# A nanobody against a DapH/DapD/GlmU-related protein

The surface our nanobody covers is a patch of strands and loops, with aromatic and aliphatic side chains lying among polar ones. It belongs to a DapH/DapD/GlmU-related protein from Bacteroidales, possibly a single domain of it.

Here is the target: MKLGEGVQINDNVHIAAGQLVEIGNHVLIASRVFISDINHGNFREREIFDLSVSPEKQALFFDPVRIEDNVWIGESVCILPGVTIGKHSVVGALSCVTKSIPPYSIAVGNPARVIKQYNFQTCSWERV

And here is the starting nanobody: QVKLQESGGGLVQPGGSLRLSCASSVPISGFFDLGWYRQAPGKQRELVAGIIVFSELIYADSVKGRFTISRDDAKNTVFLQMNSLTTEDTAVYYCNAAAVEGEEFLEYWGQGTQVTVSS

Modelled complex:
């Protein structure tokens, strides 16, 4: 696990780093956030997931998680393996992030979806 | 509900200075965006200065080097220091803040304060 400068990690945060969880500078992680780069079995690579084996006995696979600079992660957010959260983005409370989030974005929900992106031409958060 | 109240506007000579304040009824540390916008008669509202996602400072090209946005979290107040004012700065200035609550993007606006630059 790698942490940048000025990172705030609040109460009851759980980071399960099997290979790499990298957190940039000035990231705020609110309470009860879960971050993991660990999978039991590998559905994404079309490798064999053995259905005759219980989930806890599947082989472990790792997909690095990256949280870039100046990200705000709301309370009770889950961040799943392989996700990159782009710089200057906000993840709303109670969201489950299953896919990477672009920079300058606001994402909410389960599964999380981008609802706004910052437009530097209009200097405003615009609906996606 | 959240209320934003601007103050510090008024009539000023060209080359003069003003400091605008925006008081929030709730802690400003809960907003991920804070900003000042302005609207001149017959024109669209435009960004003047912003603090986006806590810390990135953004200024309109027309005010760079002359205006400074700042915040005082202990006083729940956002400021705009305006120096070297010109008649083109004449507008109503609005305070703006943004938050996420649940799955909703929420924006708050003040009522505005008039700035008039005239000899």
């Amino acid at each position: 696990m790698k942490l940048g400068e000025g990172v705030q990690i609040n109460d009851n945060v759980h980071i399960a780093a099997g290979q790499l969880v990298e957190i940039g500078n000035h990231v705020l992680i609110a309470s009860r956030v879960f971050i993991s780069d660990i999978n039991h079995g590998n559905f994404r690579e079309r490798e064999i997931f053995d259905l005759s084996v219980s989930p806890e006995k599947q082989a472990l696979f790792f997909d690095p998680v990256r949280i870039e600079d100046n990200v705000w992660i709301g309370e009770s957010v889950c961040i799943l393996p392989g996700v990159t959260i782009g710089k200057h983005s906000v993840v709303g409370a109670l969201s489950c992030v299953t896919k990477s989030i672009p920079p300058y974005s606001i994402a909410v929900g389960n599964p999380a979806r981008v609802i706004k992106q910052y437009n530097f031409q209009t200097c405003s958060w615009e609906r996606v | 509900q959240v209320k934003l109240q601007e103050s510090g506007g008024g009539l000023v000579q060209p080359g003069g200075s003003l400091r605008l304040s925006c008081a929030s009824s709730v802690p400003i540390s809960g907003f991920f965006d804070l900003g000042w916008y302005r609207q001149a008669p017959g024109k669209q509202r435009e960004l003047v200065a912003g603090i986006i996602v806590f810390s990135e400072l953004i200024y309109a090209d027309s005010v760079k080097g002359r205006f400074t946005i700042s915040r005082d979290d202990a006083k729940n107040t956002v400021f705009l220091q305006m120096n070297s004012l010109t008649t083109e700065d004449t507008a109503v200035y609005y305070c703006n803040a943004a938050a996420v609550e649940g799955e909703e993007f929420l924006e708050y606006w003040g009522q505005g304060t008039q700035v008039t630059v005239s000899s």

Numbering is sequential along each chain, with no antibody scheme. However plausible they look, all structures and binding effects here are computed, not measured. Every mutation is in the binder, and each variant is compared with its parent, the best design so far.

## 1. F32L and E103D

In CDR1, F32 rests against the target's W72, V90, I106 and W125. In CDR3, E103 touches target V108 and G109 and forms a salt bridge with R113. Relative to the parent, shrinking both makes a much poorer predicted binder. No reliable pose emerges, and we cannot separate the two effects.

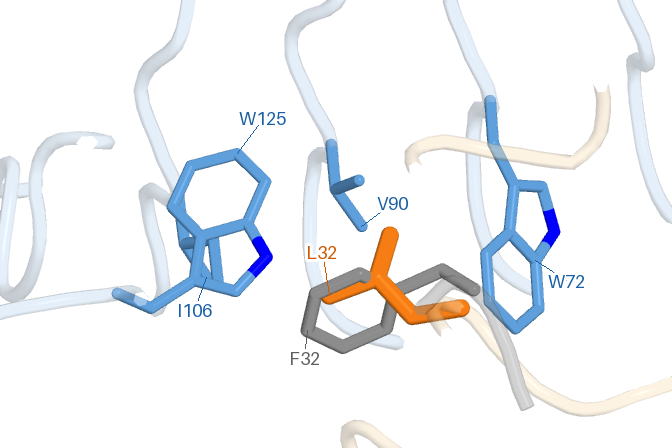
F32L by target W72, V90, I106 and W125, with the old side chain gray, the new one orange and target residues blue. These views use one predicted model apiece and draw its polar contacts as dashes; a bond that most other predictions lack is treated as absent in the text.

## 2. V100K and E103I

V100, in CDR3, grazes target G92, I106 and V108, while E103 pairs with R113. This variant is predicted to bind far less strongly than the parent. Its placement is uncertain. A charge near nonpolar surface could be costly, but we cannot single out either mutation.

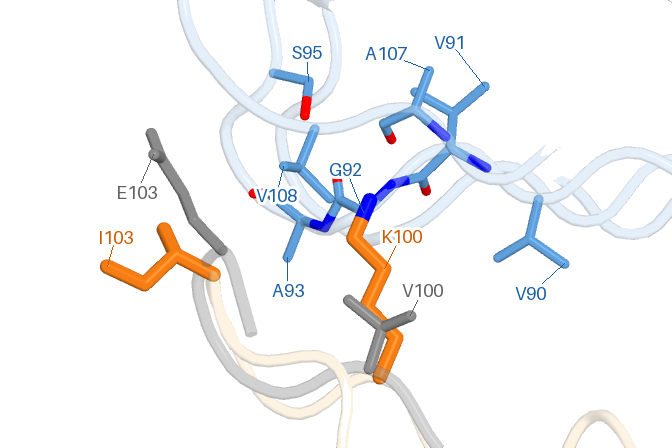
V100K and E103I, laid onto the parent's pose, near target V90, G92, A93 and V108.

## 3. I52T and F105Y

I52, in CDR2, contacts target Y104, and F105, in CDR3, lies against I106, K116 and W125. The predicted binding outlook is strongly negative. Both positions become more polar, but without a trustworthy pose the cause stays open.

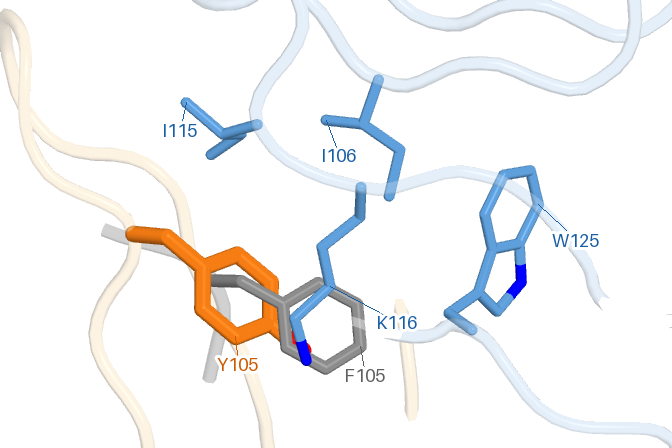
F105Y beside target I106, I115, K116 and W125.

## 4. F31L

F31, in CDR1, only brushes target W72. For binding, leucine here is predicted to be very harmful. The complex no longer models convincingly, which so slight a contact does not explain.

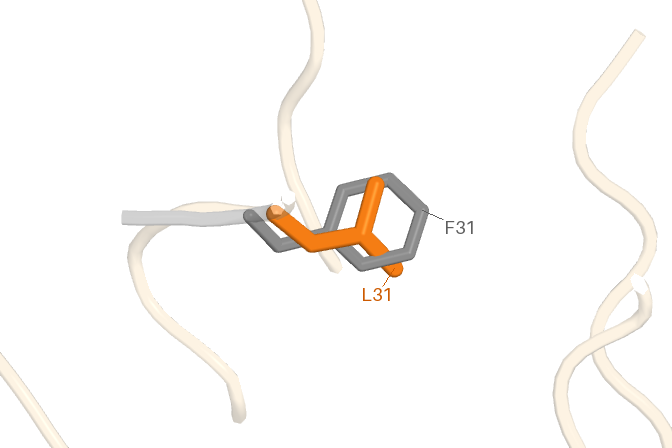
F31L laid onto the parent's pose, with no target residue close enough to draw.

## 5. S29Y

Nearby, S29 also just reaches target W72. Tyrosine makes the nanobody a far poorer predicted binder than the parent. Again there is no dependable pose; perhaps the bulky ring disturbs CDR1's shape.

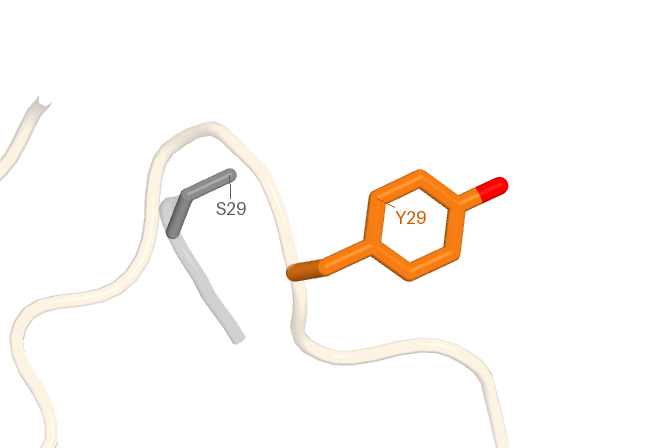
S29Y, with no target residue near enough to show.

## 6. I52L

We return to I52, which touches target Y104, and move its branch one carbon outward. The I52L variant is predicted to bind more strongly than the parent. L52 now meets target Y118 instead, so its shape may suit this aromatic area better. This becomes the parent.

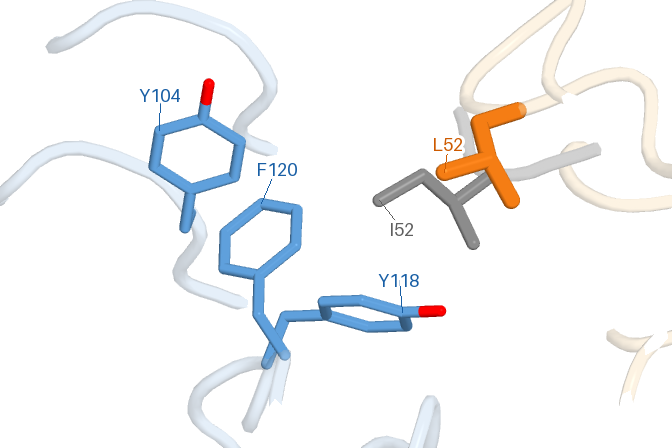
I52L among target Y104, Y118 and F120.

## 7. F54R

F54, in CDR2, leans on target L28 and W72. With arginine, the predicted outlook is strongly positive. R54 contacts L28 and N70 and hydrogen-bonds to the backbone of target H26. Meanwhile, binder L52 gains Y104, F120 and W125. The polar anchor probably helps seat the whole loop, and we carry it forward.

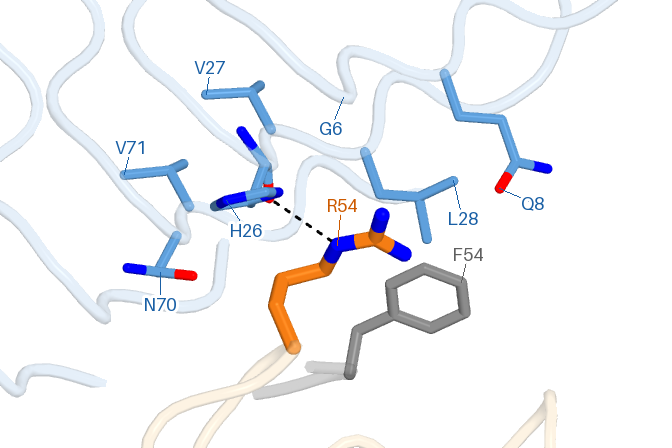
F54R near target H26, V27, L28 and N70.

## 8. V53M

Next door, V53 nestles against target H88, V90 and W125. Methionine is computed to harm binding greatly. M53 keeps those neighbors and adds N70, but binder L52 loses Y104 and F120, and D33 loses its packing against W125. Despite new contacts elsewhere, the longer chain seems to dislodge the loop.

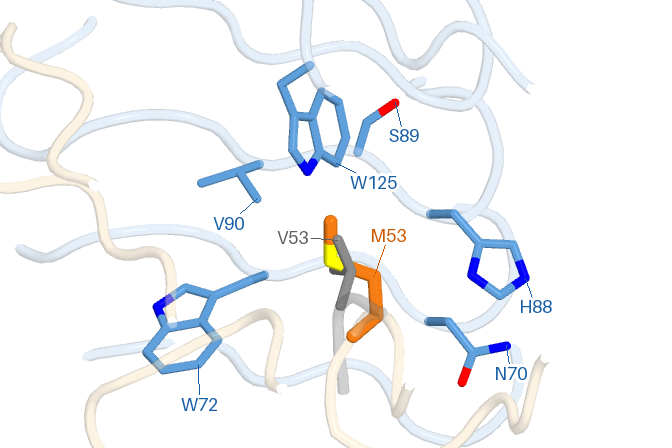
V53M amid target N70, H88, V90 and W125.

## 9. S55T and A98N

S55, in CDR2, hydrogen-bonds to target N70, while A98, in CDR3, has no lasting target contact. Together, the mutations give a better predicted binder than the parent. T55 keeps that bond, adds a backbone hydrogen bond to N70 and touches H26; N98 merely skims W125. The contacts suggest threonine helps, but neither mutation is tested alone. Both join the parent.

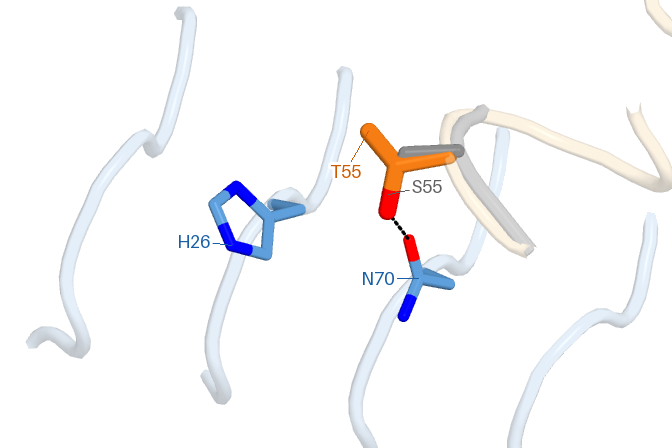
S55T beside target H26 and N70.

## 10. E103A and F105T

E103 still pairs with target R113, and F105 covers I106, K116 and W125. This variant is expected to bind less strongly than the parent. A103 only grazes V108 and I115. T105 keeps I106 and hydrogen-bonds to K116, but loses W125. The new bond apparently cannot repay what the two smaller residues give up.

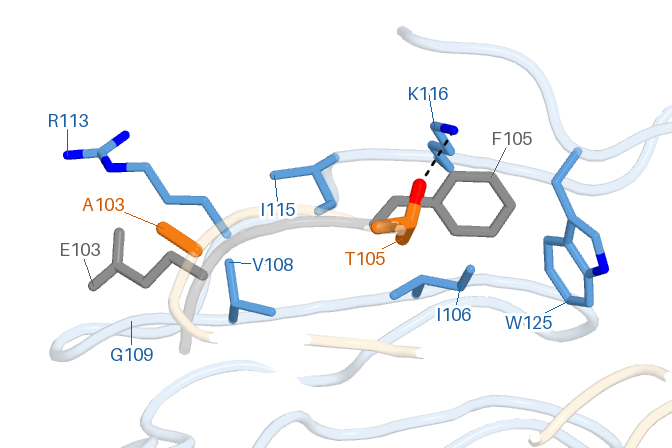
E103A and F105T near target I106, V108, R113, K116 and W125.

## 11. V53Q

Back to V53, tucked against target H88, V90 and W125. For glutamine, the computed outlook is strongly negative. Q53 hydrogen-bonds to the H88 backbone but gives up V90 and W125, while binder L52 loses three of its aromatic partners. As with methionine, a longer side chain seems to misplace CDR2.

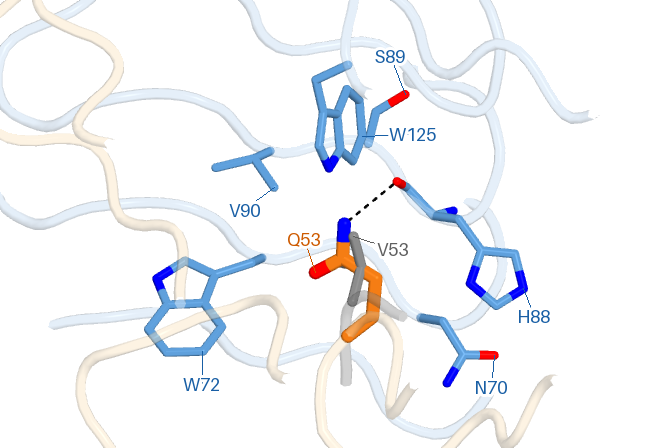
V53Q by target N70, H88, V90 and W125.

## 12. L52V and E56D

L52 contacts target Y104, Y118, F120 and W125, and E56, also in CDR2, hydrogen-bonds to H88 and Y104. Shortening both is predicted to be very damaging. V52 scarcely reaches Y118, D56 keeps only H88, and binder T55 loses H26 and its backbone bond to N70. Reach probably matters, though we cannot divide the blame.

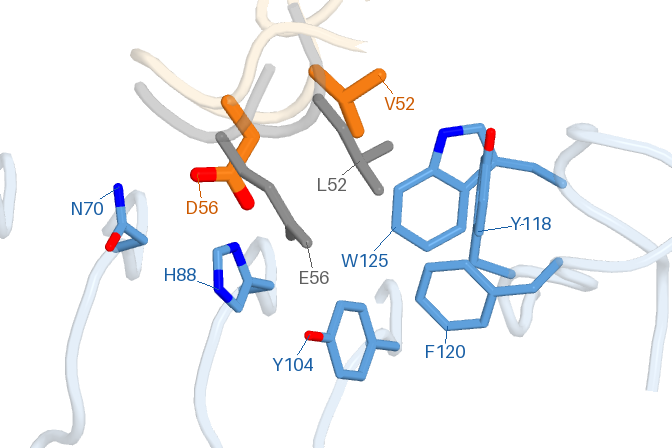
L52V and E56D near target H88, Y104, Y118, F120 and W125.

## 13. L52A

Now L52 alone changes, amid those same four target aromatics. Relative to the parent, alanine makes a poorer predicted binder. A52 holds no steady contact, and binder T55 lets go of H26 and N70. Leucine thus appears to brace the loop as well as fill space.

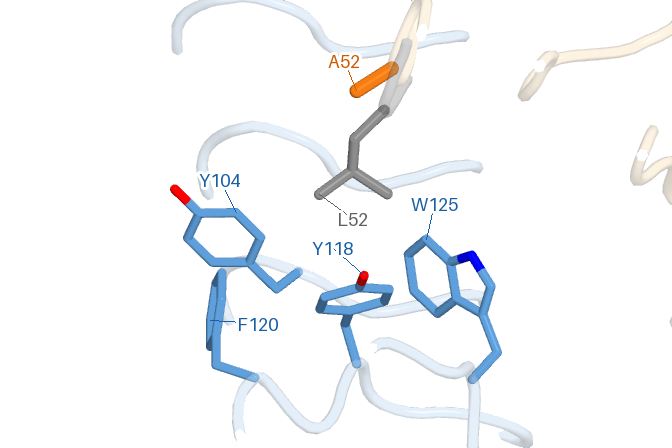
L52A facing target Y104, Y118, F120 and W125.

## 14. E103Y

Here E103, with its contacts to target V108, G109 and R113, becomes aromatic. The variant is predicted to bind about as strongly as the parent. Y103 loses the salt bridge but keeps V108 and G109, touches L94 and hydrogen-bonds to its backbone. These gains plausibly offset the loss. The parent stays.

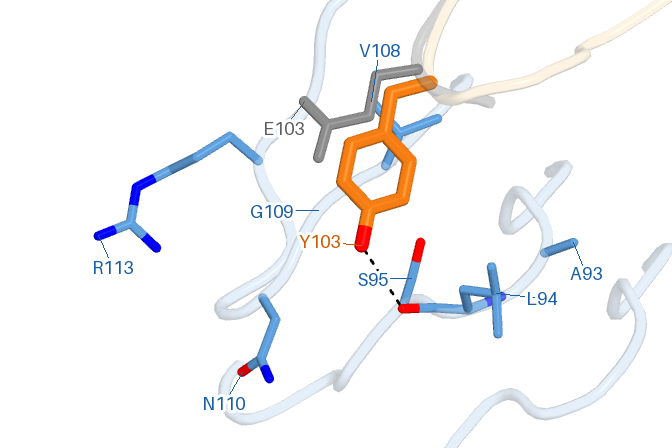
E103Y near target L94, V108, G109 and R113.

## 15. F105Y

F105, against target I106, K116 and W125, gains a hydroxyl. The computed binding outlook is neutral. Y105 keeps all three contacts, so the ring seems to be what counts. This casts suspicion on I52T in variant 3, although that had a different parent. We keep phenylalanine.

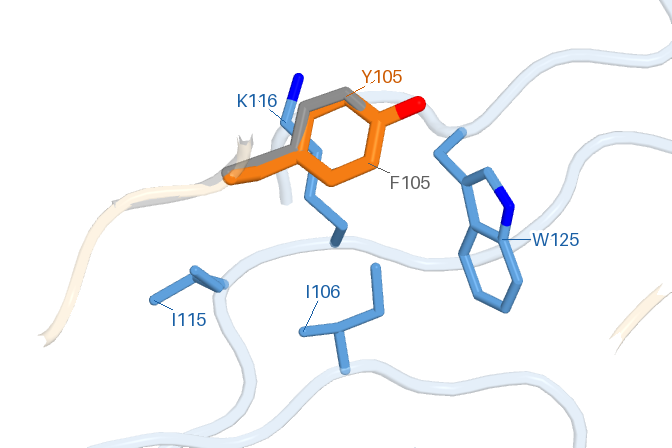
F105Y alongside target I106, I115, K116 and W125.

## 16. D33L

D33, in CDR1, hydrogen-bonds to target W125. Leucine is expected to hurt binding severely. No credible pose remains, possibly because a nonpolar side chain cannot accept a hydrogen bond from the tryptophan ring.

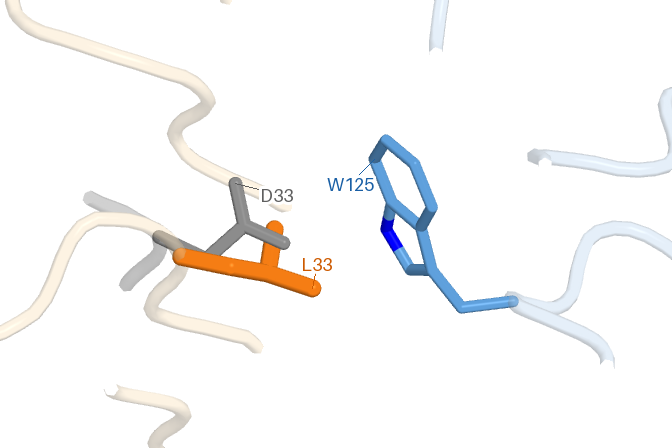
D33L next to target W125.

## What this target wants

The best design is variant 9, carrying I52L, F54R, S55T and A98N. It is predicted to bind far better than the start, with a confidently modelled interface.

Its sequence is: QVKLQESGGGLVQPGGSLRLSCASSVPISGFFDLGWYRQAPGKQRELVAGILVRTELIYADSVKGRFTISRDDAKNTVFLQMNSLTTEDTAVYYCNANAVEGEEFLEYWGQGTQVTVSS

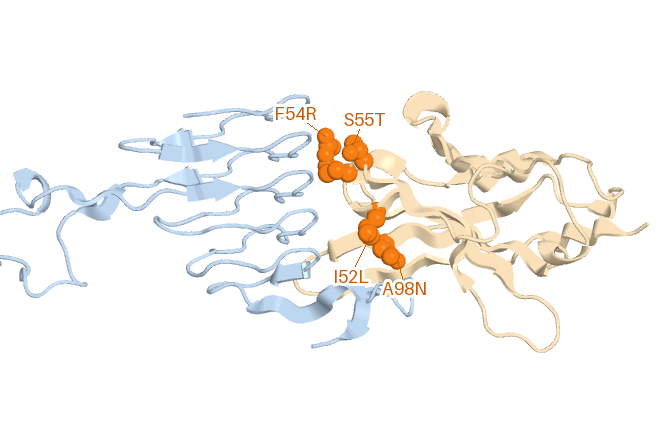
The final complex, target pale blue and binder pale orange, with side chains that differ from the start as orange spheres.

The predictions favor a closely fitted CDR2: leucine at 52 among the target's aromatics, compact valine at 53, and arginine at 54 bonding to the target's H26 backbone. Binder T55 and E56 add hydrogen bonds to target N70, H88 and Y104, though neither is tested alone.

Around target W125, the favored design keeps F32, the hydrogen-bonding D33 and an aromatic ring at 105. Position 103 accepts glutamate or tyrosine, so its salt bridge appears replaceable. Framework Y37 and L47 contact target C123 but remain untested.

The predictions argue against shrinking 52, lengthening 53, making 33 nonpolar or trimming 103 and 105 together. They also urge caution at 29 and 31, where changes fare badly despite minimal contact. Above all, a new contact seems worth little if it unseats its neighbors.